Nanobody against a NUDIX domain-containing protein: candidate log

The target is a bacterial NUDIX domain-containing protein, and the binder is a nanobody.

Target sequence: MEKKLIDVYPYRINGKNVEFLILKRSSQKIYANQWRMIGGKVEEGETFWQAALRELKEEISEKPSGFWTVPSVNSFYEHKTDTIHQIPAFAAKIEWTDERIKLDDEHSGYLWVKADQINEYIHWPEQKRLIRLINDILINQQILPEWIIDLK

Starting nanobody: QVQLVESGGGLVQAGGSLRLSCTASGRAASTLDVAWFRQAPGKERDRVSAISSTGRNTWYHDSVKGRFTISRDNAKNTVYLQMNSLKPEDTAVYYCAADYFILSEDSDRYRYWGQGTQVTVSS

In silico complex, binder last:
């Protein structure tokens, strides 16, 4: 059975200020001390978007106030498995608040960063491209109703 | 397709109160961030108050703080603007505006608008 993956891009917005949540891996886990976006595997019986919500809750204990599909897919070839991966991306609006984010035990810290600061933390070109796309949609364009996942 | 309908405007004496309502219908109406704008004749349109889709974040223009209160009832997809201690300078057409997941001071960021409701405050 082919592994299915998702990425989640949590963000908050205040006027024209858009910030993305990045998480720091614990020093006691694989890829220690690296900064990353939320992501994971789709489990048996889940859709892609259900997996995205589960990962968000598991990693930061948050329910988004807005949830939508990014109109682009992270695609890449992995030579060791001879596999083309297609990773759907989801944007998750987190309400602007003074309360701290509660992380799982796989992460030791977090930062809210602007899109123009992302190169200092995130090394994966496709994740950087998707962050810039989301930022552009939020600042300069419109979220189309067809992208919205209603979380009632 | 989202539609917004305002109600609650009218004529009131200075010092009085009115409650405006903005009811949204359409796709994902409960996820809309909503703002009230007002425009007096010959003036530019100004943001009066705003509320996030969850109601957790609110904003008020300095000229209305302490007098106006914004709230929402997501079971009814309705946003309210309670306007107390009204002054003649509050006279304007009041518009509700909304968009998904954007709480902005800029009116051009909102794609959905009501047709407006007149509020007239006599001295």
């Amino acid at each position: 059975m082919e592994k299915k993956l998702i990425d989640v891009y949590p963000y908050r917005i205040n006027g024209k200020n858009v910030e993305f949540l990045i998480l720091k891996r614990s020093s006691q886990k694989i890829y220690a001390n690296q900064w990353r976006m939320i992501g994971g595997k789709v489990e048996e019986g889940e859709t892609f978007w259900q997996a995205a919500l589960r990962e968000l809750k598991e990693e930061i204990s948050e329910k988004p106030s807005g949830f939508w599909t990014v109109p682009s897919v992270n695609s890449f070839y992995e030579h060791k498995t001879d596999t083309i991966h297609q990773i759907p991306a989801f944007a998750a609006k987190i309400e602007w608040t003074d309360e701290r984010i509660k992380l799982d035990d796989e992460h030791s810290g977090y930062l809210w960063v602007k899109a123009d600061q992302i190169n200092e933390y995130i090394h994966w070109p496709e994740q950087k491209r998707l962050i810039r796309l989301i930022n552009d949609i939020l600042i300069n364009q419109q979220i189309l109703p067809e992208w919205i996942i209603d979380l009632k | 397709q989202v539609q917004l309908v305002e109600s609650g405007g009218g004529l009131v004496q200075a010092g009085g109160s009115l409650r405006l309502s903005c009811t949204a219908s359409g796709r994902a109406a409960s996820t809309l961030d909503v703002a009230w704008f007002r425009q007096a004749p010959g003036k530019e349109r100004d943001r009066v108050s705003a509320i996030s889709s969850t109601g957790r974040n609110t904003w008020y223009h300095d000229s209305v703080k302490g007098r106006f209160t914004i709230s929402r009832d997501n079971a009814k997809n309705t946003v309210y603007l309670q306007m107390n201690s009204l002054k003649p300078e509050d006279t304007a057409v009041y518009y509700c505006a909304a968009d998904y997941f954007i709480l902005s001071e800029d009116s051009d960021r909102y794609r959905y608008w009501g047709q407006g409701t007149q509020v007239t405050v006599s001295s």

Everything below is computed, not measured: the structures are models, and the binding outcomes are in silico predictions taken from a model's own score for the interface. Residues are numbered sequentially along each chain as shown.

1. The first candidate carries N57->V, in CDR2. Predicted affinity of the binder for the target following N57->V, with the starting nanobody as reference, is maintained. N57 uses its side chain to hydrogen-bond to the backbone of the target's W96. V57 cannot do that, and packs against the target's E95 instead. Elsewhere, the binder's A28 gains a contact with the target's I148, while I102 loses its contact with L138. A plausible reading is that the gains and losses roughly cancel. The candidate is not carried forward, so N57 stays and the starting nanobody remains the working design.

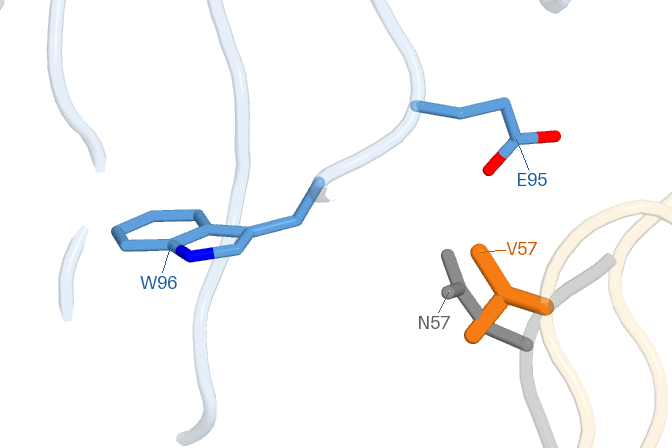
Close-up of N57->V, with the old side chain in gray, the new one in orange and the target's E95 and W96 in blue. In every panel, a dashed line is a polar contact in that particular model; the text follows the consensus of the predictions, so the two can differ.

2. The next candidate carries S53->N, also in CDR2. The predicted effect of S53->N on binding is positive. In the working design S53 makes only slight contact with the target's S65 and E95. N53 reaches further, and its side chain hydrogen-bonds to the backbone of S65. Asparagine is larger than serine and has a polar amide, which probably explains why it finds a partner here that serine misses. N53 is carried forward into the working design.

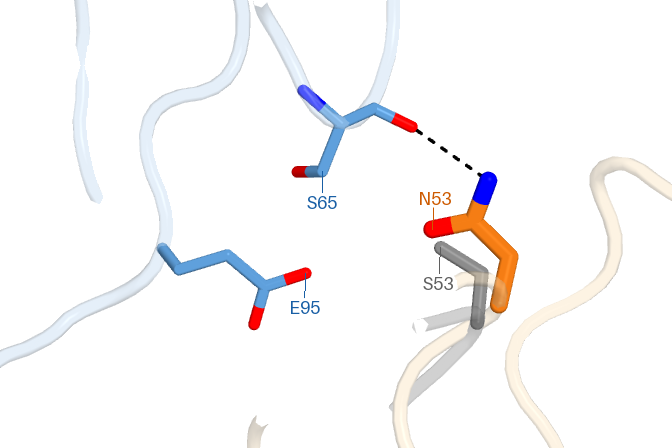
Close-up of S53->N, with the target's S65 and E95.

3. This candidate carries R109->Y, in CDR3. R109->Y in the binder, when compared with the working design, produces looser predicted binding. R109 is a busy residue: its side chain hydrogen-bonds to the backbone of the target's L138, I139 and Q141, and it also packs against I139. The model does not place Y109 with any confidence, so none of those contacts can be counted on. The likely cost is the loss of a long, charged side chain that can serve several backbone partners at once. R109 stays.

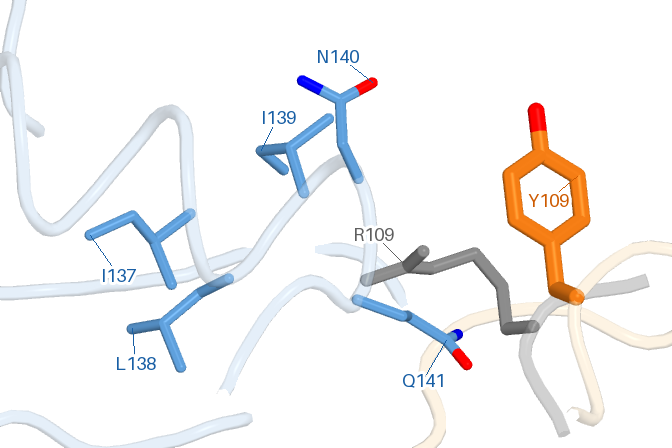
Close-up of R109->Y, with the target's I137, L138, I139, N140 and Q141.

4. Two replacements come together here: R27->F in CDR1 + T54->L in CDR2. The predicted binding call for R27->F + T54->L against the target is a gain. R27 packs only against the target's P145, whereas F27 lies against P145, I148 and D150. T54 packs on S65 and hydrogen-bonds to E95; L54 packs on both residues, and its backbone now hydrogen-bonds to E95. Neighboring S52 and N53 also pick up contacts with E95 and S65, while Y100 gives up its contact with P145. Larger hydrophobic side chains probably cover more of the target's surface, but the pair was tried only as a pair, so neither replacement can claim the gain. F27 and L54 both enter the working design.

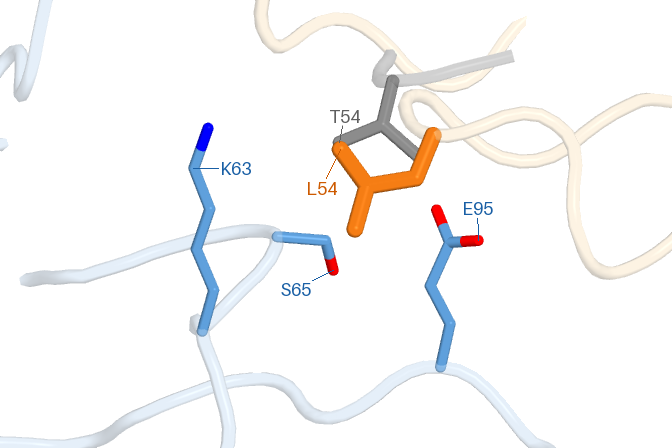
Close-up of T54->L, with the target's K63, S65 and E95.

5. This candidate joins two CDR3 replacements, Y100->K + R109->Y. Predicted affinity of the binder for the target following Y100->K + R109->Y, with the working design as reference, decreases sharply. Y100 packs against the target's I148, and R109 hydrogen-bonds to the backbone of L138 and Q141. Neither new side chain is placed with confidence, so both sets of contacts are in doubt. Putting a charged lysine where an aromatic ring met isoleucine is a poor match on general grounds, but the share of the loss due to each replacement is not resolved. Y100 and R109 stay.

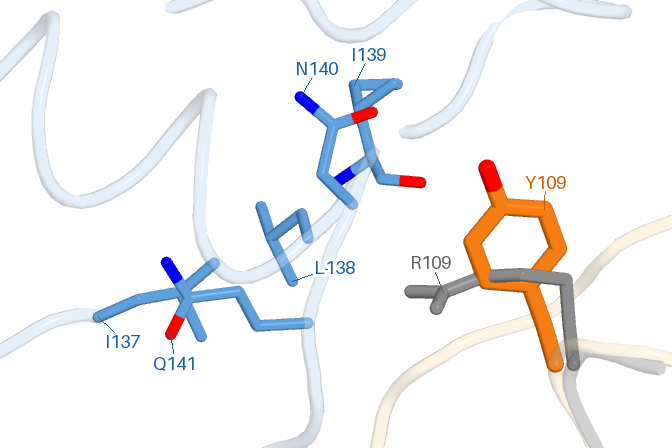
Close-up of R109->Y laid onto the earlier design's pose, with the target's I137, L138, I139, N140 and Q141.

6. Here L54->I in CDR2 is combined with R111->I in CDR3. The predicted effect of L54->I + R111->I on binding is strongly negative. I54 still packs on the target's S65 and E95, but the backbone hydrogen bond from position 54 to E95 disappears, as do the E95 contacts of S52 and N53. At the other site, I111 keeps the packing on Q142 but loses the side-chain hydrogen bond R111 makes to the backbone of I143. Isoleucine has no polar group to replace that bond, which probably contributes, though the two replacements cannot be separated. L54 and R111 stay.

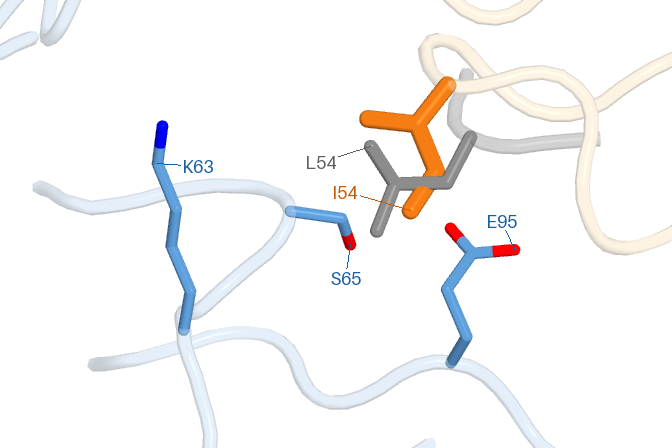
Close-up of L54->I, with the target's K63, S65 and E95.

7. R109->Y returns, this time alone on the current working design, which now has F27 and L54. R109->Y in the binder, when compared with the working design, produces much looser predicted binding. This time the model does place the tyrosine, packed against the target's I139. What goes missing is R109's hydrogen bonding to the backbone of L138 and Q141. One hydrophobic contact apparently does not make up for those polar ones. R109 stays.

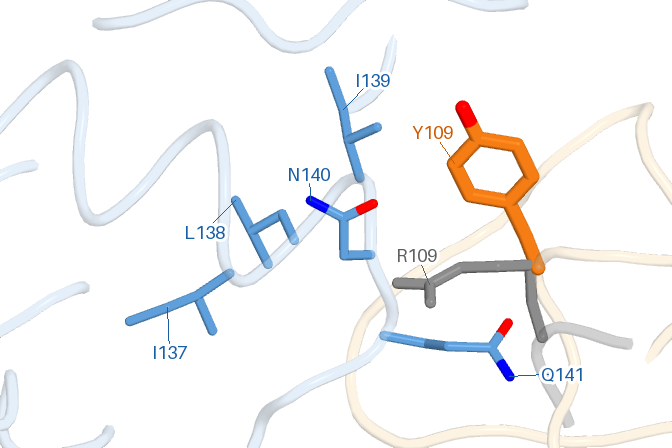
Close-up of R109->Y on the later working design, with the target's I137, L138, I139, N140 and Q141.

8. This candidate carries D33->Y in CDR1 + G55->T in CDR2. The predicted binding call for D33->Y + G55->T against the target is a heavy loss. D33 forms a salt bridge with the target's K93, even though it also sits close to the like-charged E95. G55 only grazes E95. Neither Y33 nor T55 is placed with confidence. Tyrosine carries no negative charge to pair with K93, which is a likely part of the problem, but G55->T may contribute too. D33 and G55 stay.

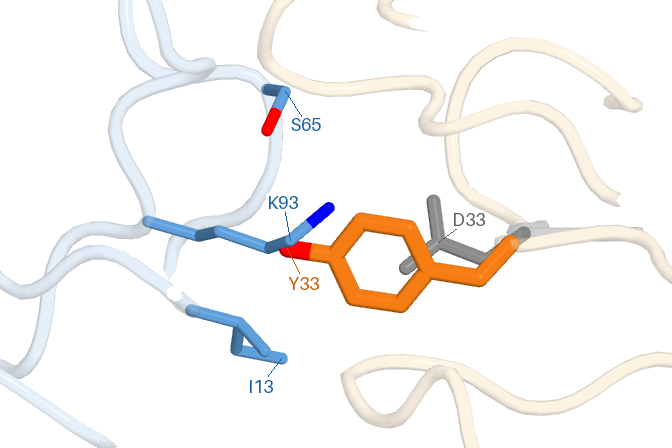
Close-up of D33->Y laid onto the earlier design's pose, with the target's I13, S65 and K93.

9. A single CDR2 replacement follows, S52->D. Predicted affinity of the binder for the target following S52->D, with the working design as reference, decreases. S52 hydrogen-bonds to the target's E95 and packs against it. D52 loses both contacts and has only a slight one with K93. N53 also loses its packing on S65 and its backbone hydrogen bond to E95, and F27 loses its contact with I148. Aspartate and glutamate are both negatively charged, so repulsion is the probable cause. S52 stays.

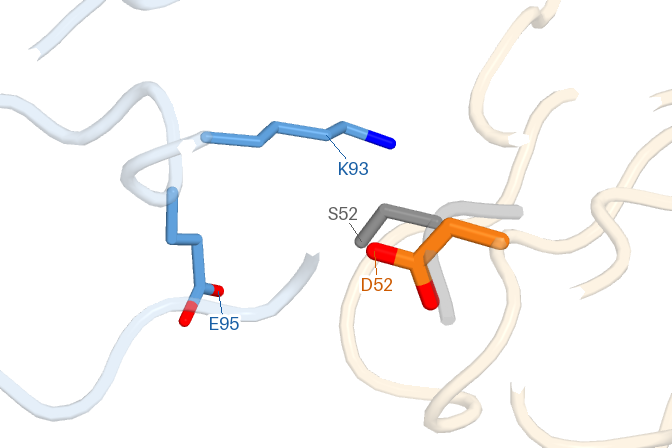
Close-up of S52->D, with the target's K93 and E95.

10. This candidate carries T31->Y, in CDR1. The predicted effect of T31->Y on binding is positive. T31 scarcely meets the target, with slight contact at S65 and D150. Y31 packs against D150, and its side chain hydrogen-bonds to the backbone of L151. The binder's R109 also gains packing on N140. Tyrosine offers both a broad ring and a polar hydroxyl, which probably suits this mixed patch. Y31 is carried forward.

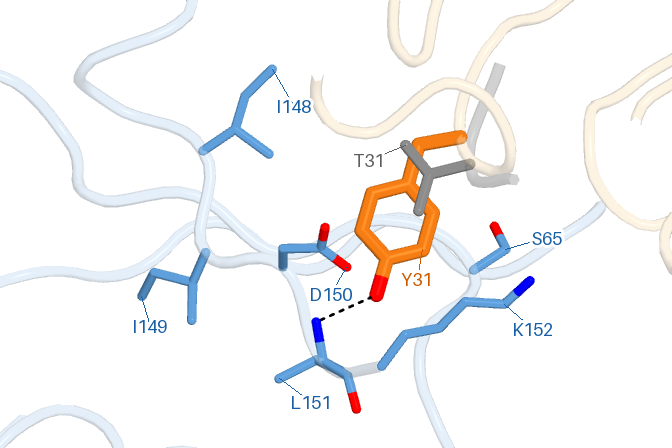
Close-up of T31->Y, with the target's S65, I148, I149, D150, L151 and K152.

11. Three replacements arrive together: L54->S in CDR2 + Y100->R and R109->Q in CDR3. L54->S + Y100->R + R109->Q in the binder, when compared with the working design, produces much looser predicted binding. L54 packs on the target's S65 and E95, Y100 packs on I148, and R109 hydrogen-bonds to the backbone of L138, I139 and Q141. None of the three new side chains is placed with confidence. S54 is smaller and less hydrophobic, R100 swaps a ring for a charge, and Q109 is shorter and uncharged; any of these could hurt, and the candidate does not say which does. All three original residues stay.

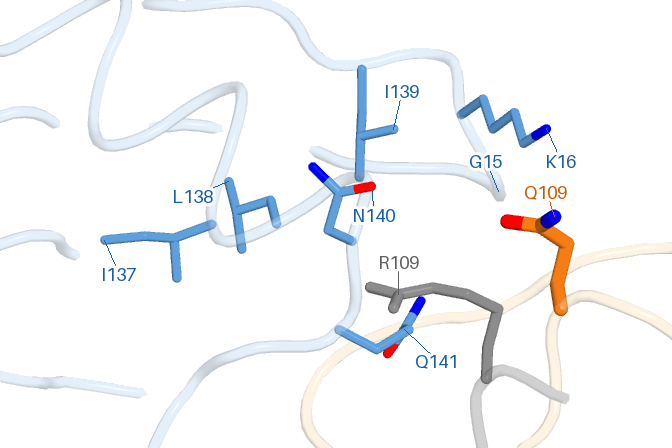
Close-up of R109->Q, with the target's G15, K16, I137, L138, I139, N140 and Q141.

12. This candidate carries R111->T, in CDR3. The predicted binding call for R111->T against the target is a loss. R111 packs on the target's Q142 and hydrogen-bonds to the backbone of I143. T111 makes a hydrogen bond to Q142 but no longer reaches I143. Threonine is polar but much shorter than arginine, so reach is the likely shortfall. R111 stays.

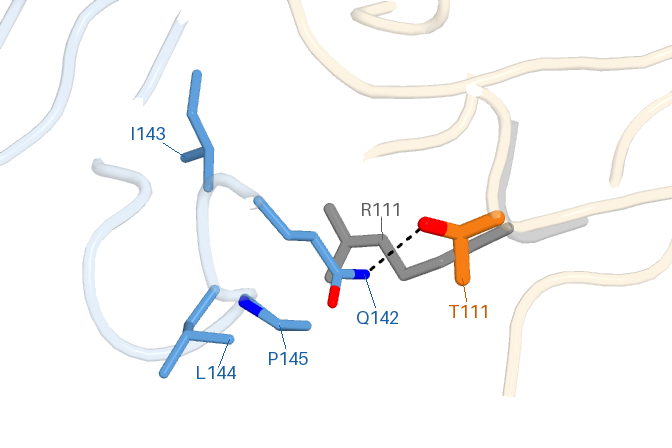
Close-up of R111->T, with the target's Q142, I143, L144 and P145.

13. Now Y31->F, in CDR1, removes a single hydroxyl from the tyrosine adopted earlier. Predicted affinity of the binder for the target following Y31->F, with the working design as reference, decreases. F31 still packs against the target's D150 and even adds I148, but the hydrogen bond to the backbone of L151 is gone. Since the ring remains, the hydroxyl is probably what matters. Y31 stays.

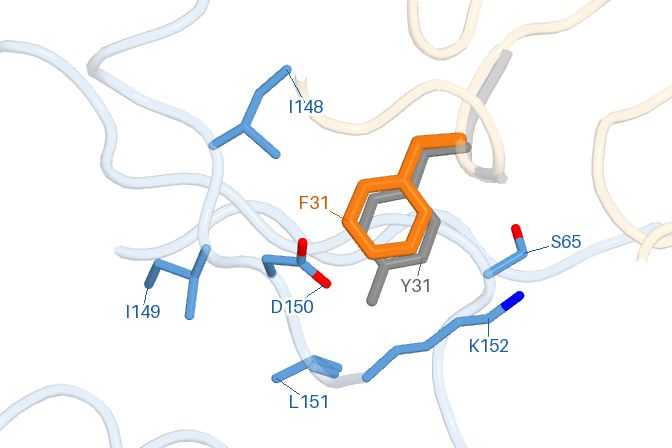
Close-up of Y31->F, with the target's S65, I148, I149, D150, L151 and K152.

14. This candidate pairs S52->N in CDR2 with F101->W in CDR3. The predicted effect of S52->N + F101->W on binding is negative. S52's hydrogen bond and packing on the target's E95 shrink to a slight touch from N52. W101 keeps F101's contacts with G66, K93, I143 and I148 but drops W68. The D33 salt bridge with K93 and N53's hydrogen bonds to S65 and E95 also disappear, although R109 gains a backbone hydrogen bond to Q142. The bulkier side chains may disturb a fitted region, but the pair leaves the source open. S52 and F101 stay.

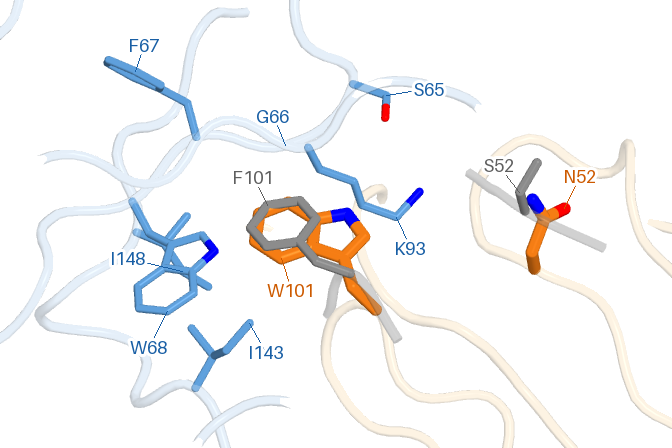
Close-up of F101->W and S52->N, with the target's S65, G66, F67, W68, K93, I143 and I148.

15. Three replacements come together: A28->L in CDR1 + I102->F and L103->P in CDR3. A28->L + I102->F + L103->P in the binder, when compared with the working design, produces much tighter predicted binding. A28 barely meets the target's I148, while L28 packs on P145, I148 and D150. I102 packs on I13 and L138; F102 covers those and adds V18 and I139. P103 packs on I13, where L103 had only slight contact. W59 also gains packing on I13 and a hydrogen bond to the backbone of G15, and G55 gains a backbone hydrogen bond to E95. Against this, F27 loses its contacts with P145 and I148, and N57 its packing on W96. More hydrophobic surface against a hydrophobic patch is the probable theme, with credit shared among the three. All three are carried forward.

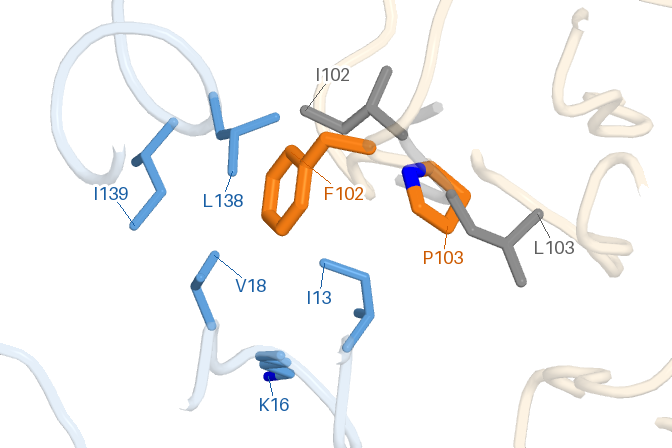
Close-up of I102->F and L103->P, with the target's I13, K16, V18, L138 and I139.

16. This candidate carries R111->L, in CDR3. The predicted binding call for R111->L against the target is a heavy loss. L111 still packs on the target's Q142, and R109 gains a backbone hydrogen bond to that residue, but R111's hydrogen bond to the backbone of I143 is lost. Leucine has bulk without a polar group, so packing alone seems not to be enough here. R111 stays.

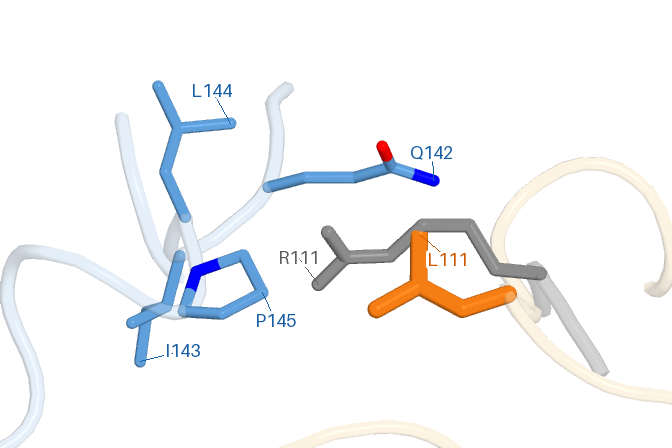
Close-up of R111->L, with the target's Q142, I143, L144 and P145.

17. Here W59->L in CDR2 joins Y100->M in CDR3. Predicted affinity of the binder for the target following W59->L + Y100->M, with the working design as reference, decreases sharply. W59 packs on the target's I13 and hydrogen-bonds to the backbone of G15; L59 only brushes N14. M100 still packs on I148, as Y100 does. N53 loses its hydrogen bonds to S65 and K93, while R56 gains a salt bridge with E62. Leucine lacks tryptophan's size and its polar ring nitrogen, a likely factor, but the pair does not isolate it. W59 and Y100 stay.

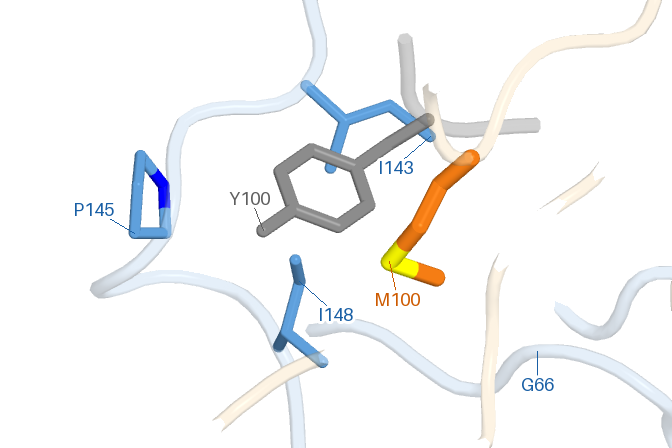
Close-up of Y100->M, with the target's G66, I143, P145 and I148.

18. This candidate carries S30->D in CDR1 + N53->L in CDR2 + R111->K in CDR3. The predicted effect of S30->D + N53->L + R111->K on binding is strongly negative. D30 gains a salt bridge with the target's K152, where S30 has a hydrogen bond. L53 packs on S65 and keeps the backbone hydrogen bond to E95, but loses N53's side-chain hydrogen bonds to S65 and K93. K111 has only slight contact with Q142 and no bond to I143. W59 also loses its contacts with I13 and G15. Better charge pairing at position 30 evidently does not rescue the set, and the blame cannot be divided. S30, N53 and R111 stay.

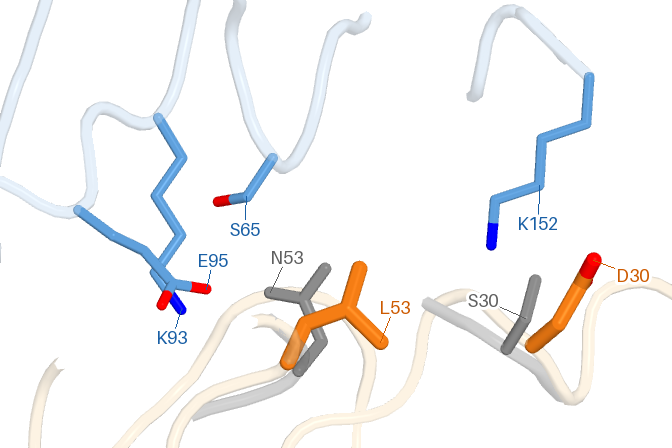
Close-up of N53->L and S30->D, with the target's S65, K93, E95 and K152.

The best design overall is therefore the one reached with A28->L + I102->F + L103->P, on top of S53->N, R27->F + T54->L and T31->Y. Its predicted binding is far stronger than that of the starting nanobody.

Final nanobody: QVQLVESGGGLVQAGGSLRLSCTASGFLASYLDVAWFRQAPGKERDRVSAISNLGRNTWYHDSVKGRFTISRDNAKNTVYLQMNSLKPEDTAVYYCAADYFFPSEDSDRYRYWGQGTQVTVSS

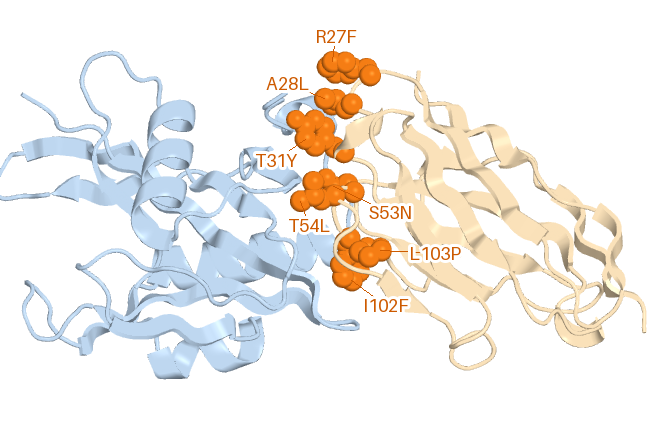
The whole final complex, with the target in pale blue, the binder in pale orange and the side chains that differ from the start shown as orange spheres.

What this target wants from a binder, as far as the predictions go, is hydrophobic cover held in place by well-placed polar contacts. In CDR3, they favor arginine at 109 and 111, where the side chains hydrogen-bond to the backbone of the target's 138-143 stretch. Tyrosine at 109 loses on its own, as do threonine and leucine at 111; the other substitutes there fail only in combinations. The predictions also favor large hydrophobic residues at 28 and 102 with proline at 103, facing P145, I148, I13 and their neighbors, though these were tested only as a set.

In CDR1, tyrosine at 31 is favored over both threonine and phenylalanine, which points to ring and hydroxyl together. D33 pairs with K93 and is best kept, although its replacement was tested only alongside another. In CDR2, a small polar serine at 52 suits E95, and an acid there is best avoided. Asparagine at 53 is favored over serine. Leucine at 54 arrived in a winning pair, and its substitutes appear only in losing combinations, so its own value is likely but unproven. The same doubt covers keeping Y100, F101 and W59. Position 57 looks more tolerant, since valine there costs nothing noticeable in the starting nanobody.